# Tuning an antibody Fv against a bacterial rhodanese-like domain protein

The target is a bacterial rhodanese-like domain protein: MKTIDLAALRAALASSGAAMLLEALPERYFREGHLPGAVHFPHDNVAARAAAVLPDRRARIVVYCASDTCKNSHQAAEELVRLGYEDVAVFVGGKKEWLAAGLPLETEVR

The starting Fv, numbered sequentially along each chain: VH: QVQLVQSGAEVKKPGASVKVSCKASGYTFTHQDDNWVRQAPRQGLEWMGMIIDFLDTPRYAQKFKDRVTMTRDTSTSTVYMELSSLRSEDTAVYYCAREPPIYPSKGGMRYWGQGTLVTVSS VL: DIVMTQTPLSLSVTPGQPASISCRSSESLLATNGKTSLYWYLHKPGQPPQLLIYLASNRASGVPDRFSGSGSGTDFTLKISRVEAEDVGVYYCMQGLQILLTFGGGTKVEIK

Predicted structure:
């Protein structure tokens, strides 16, 4: 599974061709705060939601969850790859690493 | 098997503080939200707050947020709830409760401590 | 906060007869993963609360099949097909859609 670190993620989010950023955690944690621009994308509902949320199979996709011990993001990313998505990476450090770096969360639902 | 064992009953005077402990055993102390719930005499269950596992940051019910502090010590697998400025209305049985691991989460407080009676009287 | 409203406040039931408890939420409890974040607990005197039903309709481990949960959106029901003496206590619904969890006011079940 392809991975992306914090510096590369921040660079990817700043570029004009920004990645689709997906949070693979239960909804209540997404509502409490998520990375800016993230879309809620629970790992246990990927097949049902993928076509609506990710209509372009060639889109650059980054998936994250809670921390480097959270398996949800890898499970969601693996399912996306099985469904034919071509450019999927996992931000392994997740929400915990983002917060540890002093970066803000947002609470708006997209 | 998960067990949550709480500290013993306490008698306090109004204006004091109480700190109740809850020690987890039979499970790794990771990736779980720890809740505190109380029941005063003739009252219903009242959720007081939780520690969100990966944020290590408590979230409190509005009623208690100015008086409650919840902390976690992962080295001893113990969580704490401290309630300050005690009043007679705070006389209650206090429970710690744990949800299943949040990956994947079904939610719901499946594991409960035995309860700690806190009596606030003059 | 999501407000949880239970009816009735109490039930007195002849042993062996059915019982039904209603719970209404101020908002839909349907999460984006298609699951309903509604939970039922039984609090017997002298014991900690116990989880009976999770995600609206699933019985927790060890819960007898005479207990069933149903409902969706904002309206939920707990049914006991045949009330037994051990079922006495106060029943609570709870929403788990938000981090700020909220309980219903409780329904006391007694044997008459």
């Amino acid at each position: 599974m392809k991975t992306i670190d914090l510096a590369a993620l921040r660079a990817a989010l700043a570029s004009s061709g920004a990645a689709m950023l997906l949070e693979a955690l239960p909804e209540r944690y997404f509502r409490e705060g998520h990375l800016p621009g993230a879309v809620h994308f629970p790992h246990d509902n990927v097949a049902a939601r993928a076509a609506a949320v990710l209509p372009d199979r060639r889109a650059r996709i980054v998936v994250y969850c809670a921390s480097d011990t959270c398996k949800n993001s890898h499970q969601a990313a693996e399912e996306l790859v099985r469904l034919g998505y071509e450019d999927v990476a996992v931000f392994v450090g997740g929400k915990k690493e983002w917060l540890a770096a002093g970066l803000p969360l947002e609470t708006e639902v997209r | 098997q998960v067990q949550l064992v709480q500290s013993g009953a306490e008698v306090k005077k109004p204006g004091a503080s109480v700190k109740v402990s809850c020690k987890a055993s039979g499970y790794t102390f990771t990736h779980q939200d720890d809740n505190w719930v109380r029941q005063a005499p003739r009252q219903g269950l009242e959720w007081m707050g939780m520690i969100i596992d990966f944020l290590d940051t408590p979230r409190y019910a509005q009623k208690f947020k100015d008086r409650v502090t919840m902390t976690r010590d992962t080295s001893t697998s113990t969580v704490y709830m401290e309630l300050s400025s005690l009043r007679s209305e705070d006389t209650a049985v206090y429970y710690c409760a744990r949800e299943p691991p949040i990956y994947p989460s079904k939610g719901g407080m499946r594991y409960w401590g035995q309860g700690t009676l806190v009596t606030v009287s003059s | 906060d999501i407000v949880m409203t239970q009816t009735p406040l109490s039930l007195s039931v002849t042993p062996g007869q059915p019982a039904s408890i209603s719970c209404r939420s101020s908002e839909s409890l349907l999460a984006t993963n298609g699951k309903t974040s509604l939970y039922w607990y039984l609090h017997k005197p002298g014991q900690p609360p116990q989880l009976l039903i999770y995600l609206a309709s699933n019985r927790a481990s060890g819960v007898p099949d005479r207990f069933s949960g149903s409902g969706s959106g904002t309206d939920f029901t707990l049914k006991i097909s045949r009330v037994e003496a051990e079922d006495v206590g106060v029943y609570y619904c709870m929403q788990g859609l938000q981090i700020l969890l909220t309980f219903g006011g409780g329904t006391k079940v007694e044997i008459k």

All structures and outcomes here are computed predictions, and none has been checked by experiment.

## Trial 1: VH Y103G and VL T32I

With VH Y103G and VL T32I, the Fv is predicted to bind much more weakly than the starting parent sequence. Originally, VH Tyr103 rests against target Asn72, and VL Thr32 hydrogen-bonds to target Glu27 and His40. Glycine removes the ring and isoleucine the hydroxyl, but the variant cannot be placed reliably, and neither mutation can be blamed alone.

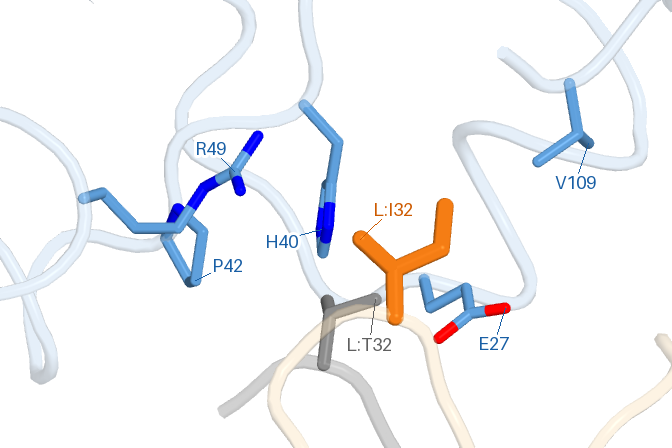
VL T32I, with the old side chain gray, the new one orange and target residues, including Glu27 and His40, blue. These views use one predicted model apiece and draw its polar contacts as dashes; the text follows the consensus of the predictions, so the two can differ.

## Trial 2: VH R59K and VL L97W/Q98Y/I99D

Combining VH R59K with VL L97W/Q98Y/I99D gives much weaker predicted binding and no dependable structure. In the parent sequence, VH Arg59 forms a salt bridge with target Glu32, VL Leu97 and Gln98 graze the surface, and VL Ile99 lies against target Arg28, Tyr29 and Glu32. Aspartate beside that glutamate could be repelled, and the two new aromatic rings may not fit.

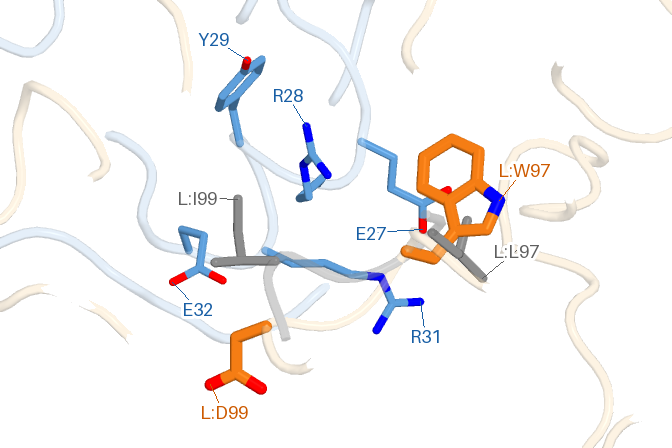
VL L97W/I99D with target Glu27, Arg28, Tyr29, Arg31 and Glu32.

## Trial 3: VL A31S/L97I

VL A31S/L97I is predicted to bind more tightly and becomes the parent sequence. Both old residues only skim the target. Now VL Ser31 hydrogen-bonds to target Glu27, a natural partner for a hydroxyl, while VL Ile97 fits against target Glu27 and Arg31.

Elsewhere, VH Leu55 and Ser105 gain packing against target Leu99 and Pro26, respectively. The gains apparently outweigh several losses, including the salt bridge from VH Asp33 to target Arg28.

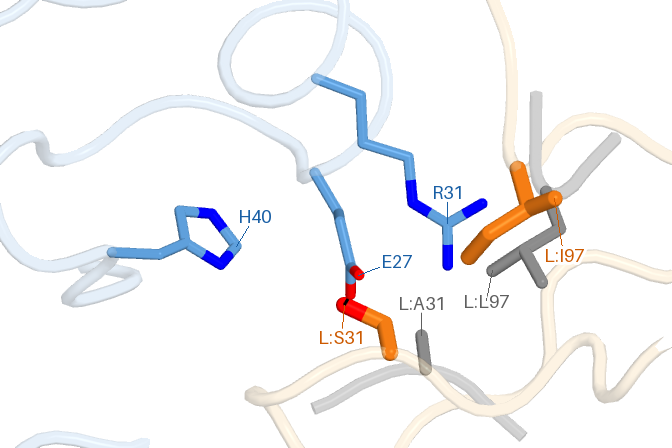
VL A31S/L97I with target Glu27, Arg31 and His40.

## Trial 4: VL T32S/K35L

The VL T32S/K35L variant is predicted to bind more weakly and is dropped. VL Ser32 preserves threonine's hydrogen bonds to target Glu27 and His40, while a backbone bond shifts from target Asn45 to Arg49. The likelier cost is at VL 35, where uncharged leucine cannot replace lysine's salt bridge to target Asp44.

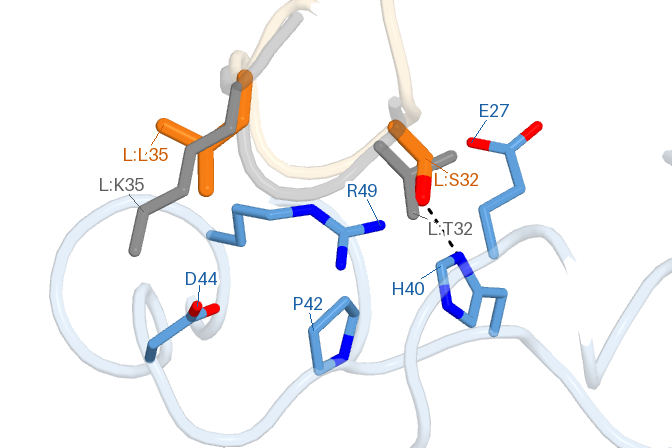
VL T32S/K35L with target Glu27, His40, Asp44 and Arg49.

## Trial 5: VH H31D and VL I99Y

Predicted binding is much weaker with VH H31D and VL I99Y, so the parent sequence stays. VH His31 hydrogen-bonds to target Thr69, whereas aspartate finds no lasting partner. VL Tyr99 keeps isoleucine's contact with target Glu32 but loses Arg28 and Tyr29, suggesting a poorer fit for the ring. The salt bridge between VL Glu27 and target Arg31 also disappears.

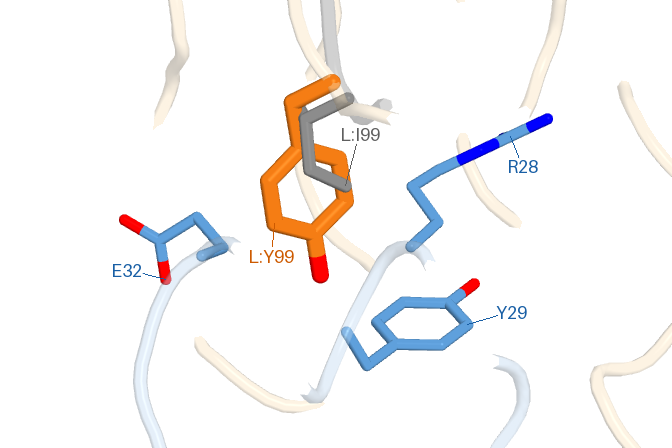
VL I99Y with target Arg28, Tyr29 and Glu32.

## Trial 6: VH E99Y/Y103R/S105I and VL Q98L

An Fv carrying VH E99Y/Y103R/S105I and VL Q98L is predicted to bind much more weakly. Beforehand, VH Glu99 pairs with target Arg28, VH Tyr103 touches target Cys70 and Asn72, and VH Ser105 meets target Pro26; VL Gln98 is peripheral. Losing the charge pair plausibly hurts, but the new complex is too uncertain to interpret.

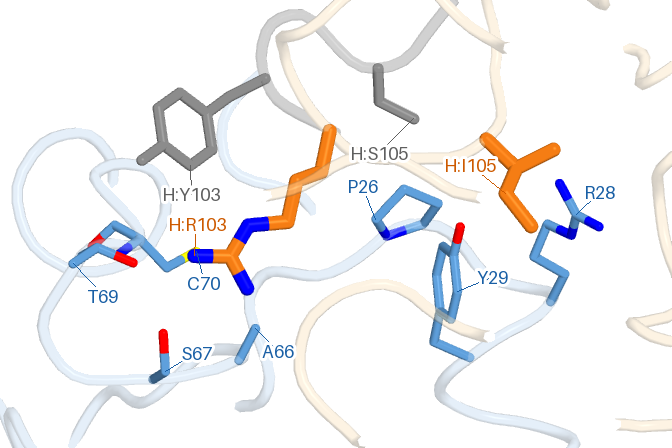
VH Y103R/S105I laid onto the parent sequence's pose, with target Pro26, Tyr29, Thr69 and Cys70.

## Trial 7: VH F54P/R59A and VL E27Y/L30F

VH F54P/R59A with VL E27Y/L30F is also predicted to bind much more weakly, with no trustworthy placement. Proline removes the VH Phe54 ring from target Tyr29, Ala66 and Lys95 and may distort the loop. The charges behind two salt bridges go too: VH Arg59 to target Glu32, and VL Glu27 to target Arg31. VL Leu30 has little contact to lose.

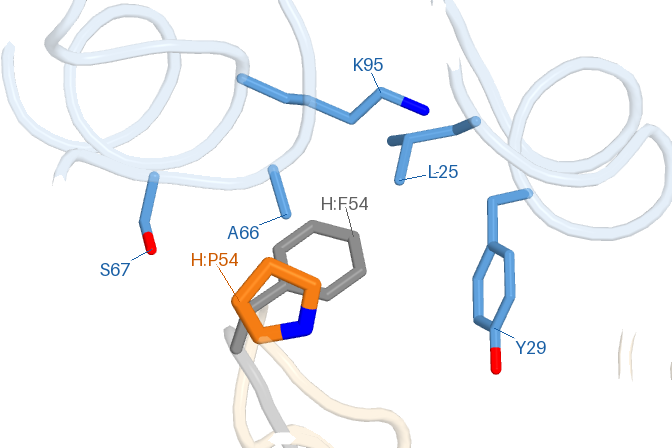
VH F54P laid onto the parent sequence's pose, with target Leu25, Tyr29, Ala66 and Lys95.

## Trial 8: VH Y103D

VH Y103D is predicted to bind about as tightly as the parent sequence, which is retained. Aspartate gives up tyrosine's packing against target Cys70 and Asn72, and VL Lys35 loses its salt bridge. In possible compensation, VH Ile102 settles against target Leu25 and Cys70, and VH His31 hydrogen-bonds to target Ser67. The ring appears dispensable.

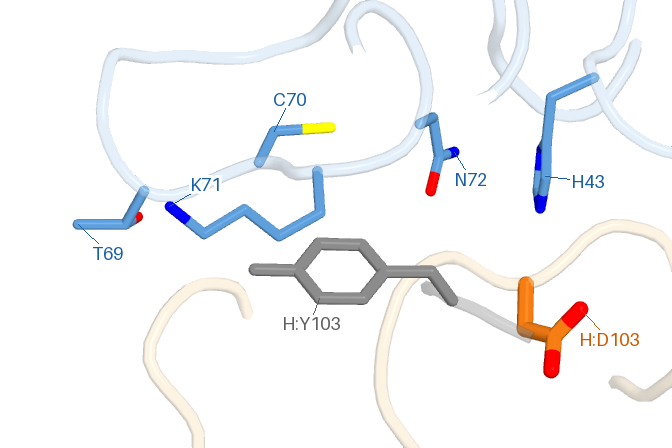
VH Y103D with target His43, Cys70, Lys71 and Asn72.

## Trial 9: VH P104S

With VH P104S, the Fv is predicted to bind more tightly, and the mutation is carried forward. Neither residue at this CDR-H3 position touches the target consistently, and neighboring VH Ser105 loses its contact with target Pro26. The contacts do not explain the gain, though removing proline's backbone constraint might help the loop settle.

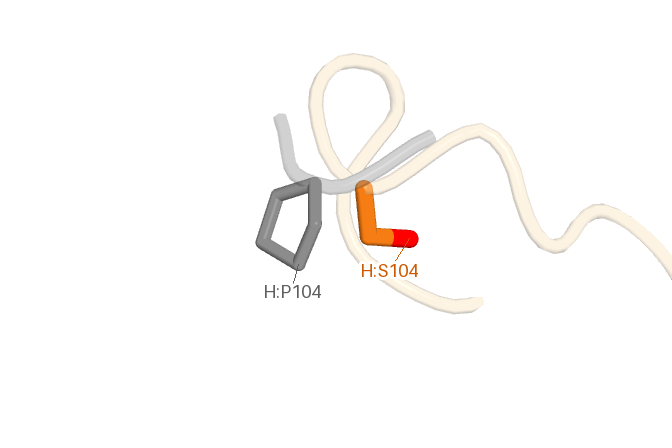
VH P104S, with no target residue close enough to draw.

## Trial 10: VH E99L and VL I97Y

Together, VH E99L and VL I97Y weaken predicted binding and are set aside. VL Tyr97 still lies against target Glu27 and Arg31, but VH Leu99 only brushes target Arg28, where glutamate makes a salt bridge. That lost pairing is the likelier cause, despite a new hydrogen bond from VH Ser105 to target Asp44.

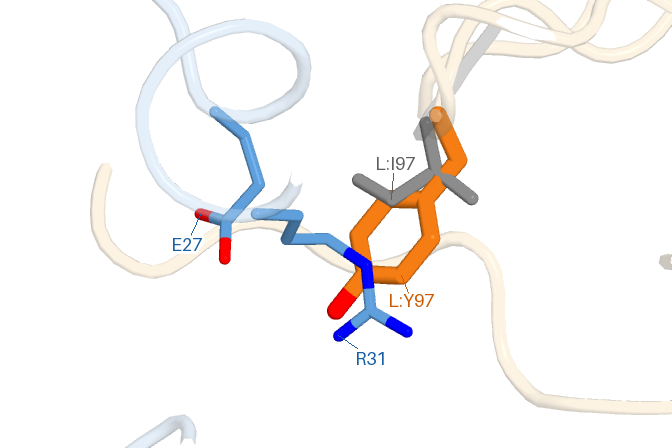
VL I97Y with target Glu27 and Arg31.

## Trial 11: VH Y103D and VL T36S/S37E/Q98E

VH Y103D plus VL T36S/S37E/Q98E is predicted to bind more tightly, and all four join the parent sequence. VH Tyr103 by now only grazes the target, whereas Asp103 makes a backbone hydrogen bond with target His43. VH Asp33 regains its salt bridge to target Arg28, and VH His31 and Ile102 add hydrogen bonds to target Ser67 and Asn72, respectively. VL Glu27 loses its salt bridge.

VL 36 and 37 make no lasting target contact before or after, and VL Glu98 only skims target Arg28 and Arg31. Extra negative charge may suit those arginines, but no single mutation can take the credit.

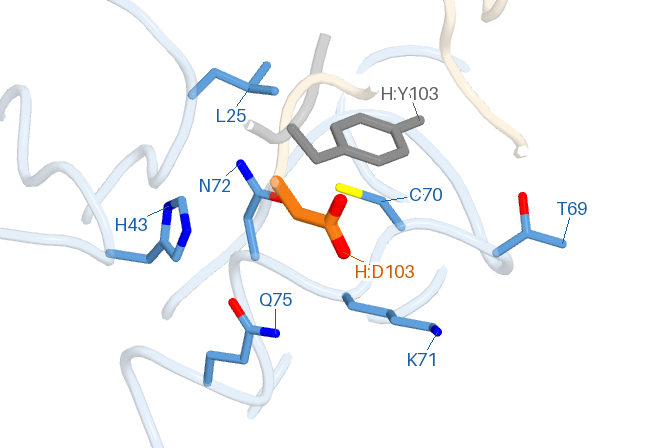
VH Y103D with target His43, Cys70, Lys71, Asn72 and Gln75.

## Trial 12: VL S31R

VL S31R alone is predicted to bind much more weakly. Arginine still touches target Glu27 but loses serine's hydrogen bond and forms no salt bridge. Nearby VL Asn33 loses its packing against target Pro42 and its bonds to Asp44 and Asn45. The long side chain probably disturbs CDR-L1, so size seems to matter more here than complementary charge.

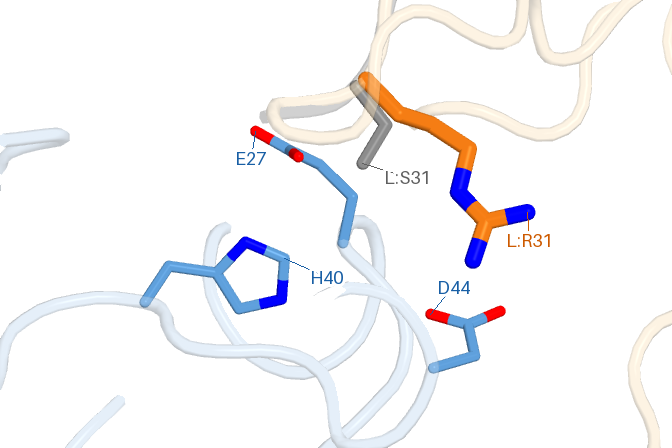
VL S31R with target Glu27, His40 and Asp44.

## Trial 13: VL N33M

After VL N33M, the Fv is predicted to bind more weakly. Methionine rests against target Pro42 and Asp44, but asparagine's hydrogen bonds to target Asp44 and Asn45 vanish, as does the bond from VL Ser31 to target Glu27. Hydrophobic contact seems a poor substitute along this polar loop.

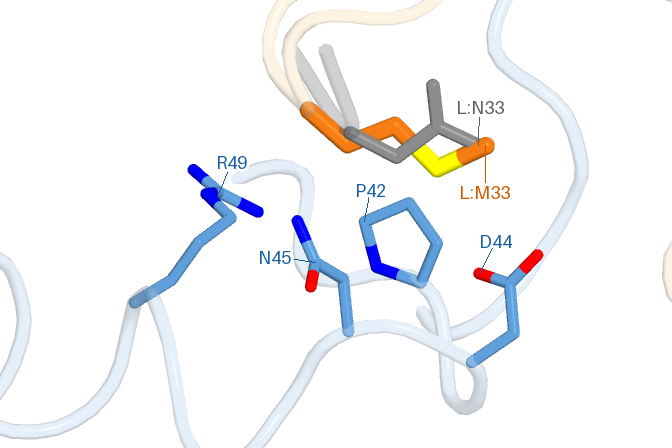
VL N33M with target Pro42, Asp44, Asn45 and Arg49.

## Trial 14: VH I102F/G108Q and VL S31A/I97L

The combination of VH I102F/G108Q and VL S31A/I97L is predicted to bind more weakly. VH Phe102 keeps most of isoleucine's contacts, trading target Pro26 for Ala66, and VH Gln108 just reaches target Arg28. VL Leu97 preserves the packing, but VL Ala31 loses the hydrogen bond to target Glu27. VH Asp33 also loses its salt bridge, and VH Asp103 approaches the like-charged target Asp44. Any of these could contribute.

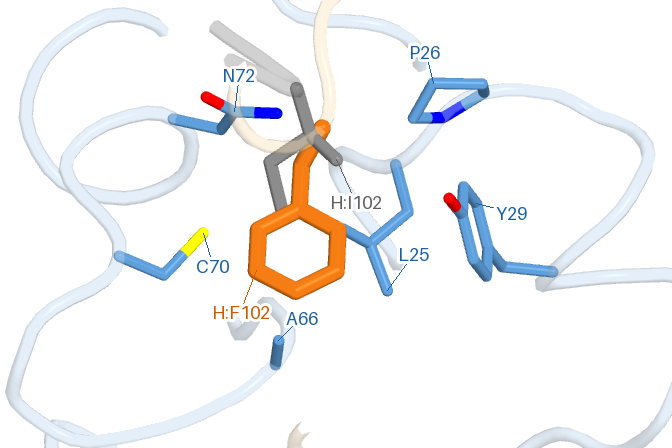
VH I102F with target Leu25, Pro26, Tyr29, Ala66 and Asn72.

## The final design: VH Y103D/P104S and VL A31S/T36S/S37E/L97I/Q98E

The best design comes from trial 11 and includes the mutations from trials 3 and 9. It is predicted to bind much more tightly than the start, with a confidently modelled interface.

Its sequence is: VH: QVQLVQSGAEVKKPGASVKVSCKASGYTFTHQDDNWVRQAPRQGLEWMGMIIDFLDTPRYAQKFKDRVTMTRDTSTSTVYMELSSLRSEDTAVYYCAREPPIDSSKGGMRYWGQGTLVTVSS VL: DIVMTQTPLSLSVTPGQPASISCRSSESLLSTNGKSELYWYLHKPGQPPQLLIYLASNRASGVPDRFSGSGSGTDFTLKISRVEAEDVGVYYCMQGIEILLTFGGGTKVEIK

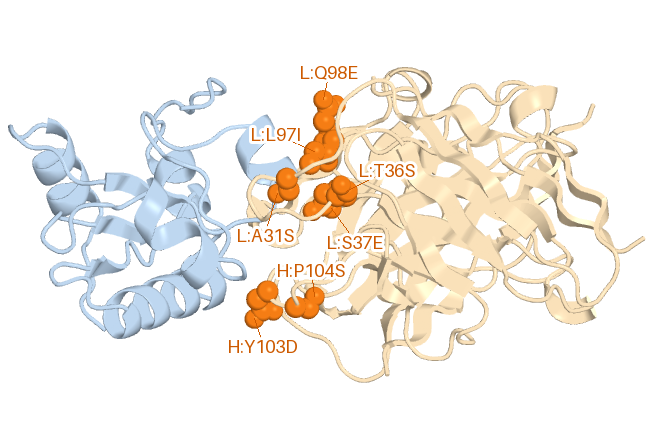
The final complex, with the target pale blue, the Fv pale orange and side chains that differ from the start as orange spheres.

## What this target wants

The predictions favor matching the target's charges: acidic VH Asp33 and Glu99 for target Arg28, basic VH Arg59 for target Glu32, and VL Lys35 for target Asp44. They also favor hydrophobic cover around target Tyr29, supplied by VH Ile52, Phe54 and Ile102 and VL Ile99, with VL Ile97 against target Glu27 and Arg31. These preferences rest on modelled contacts and combined mutations, so their individual weights are uncertain.

In CDR-L1, compact polar residues are favored: VL Ser31, Thr32 and Asn33 hydrogen-bond with target Glu27, His40, Asp44 and Asn45. VH His31 does likewise with target Ser67 and Thr69. In CDR-H3, serine is preferred to proline at VH 104, and VH 103 needs no aromatic ring.

The clearest things to avoid are a bulky arginine at VL 31 and a hydrophobic methionine at VL 33. The predictions also disfavor combinations that strip the charge from VH Glu99, remove the VH Phe54 ring or put aspartate or tyrosine at VL 99.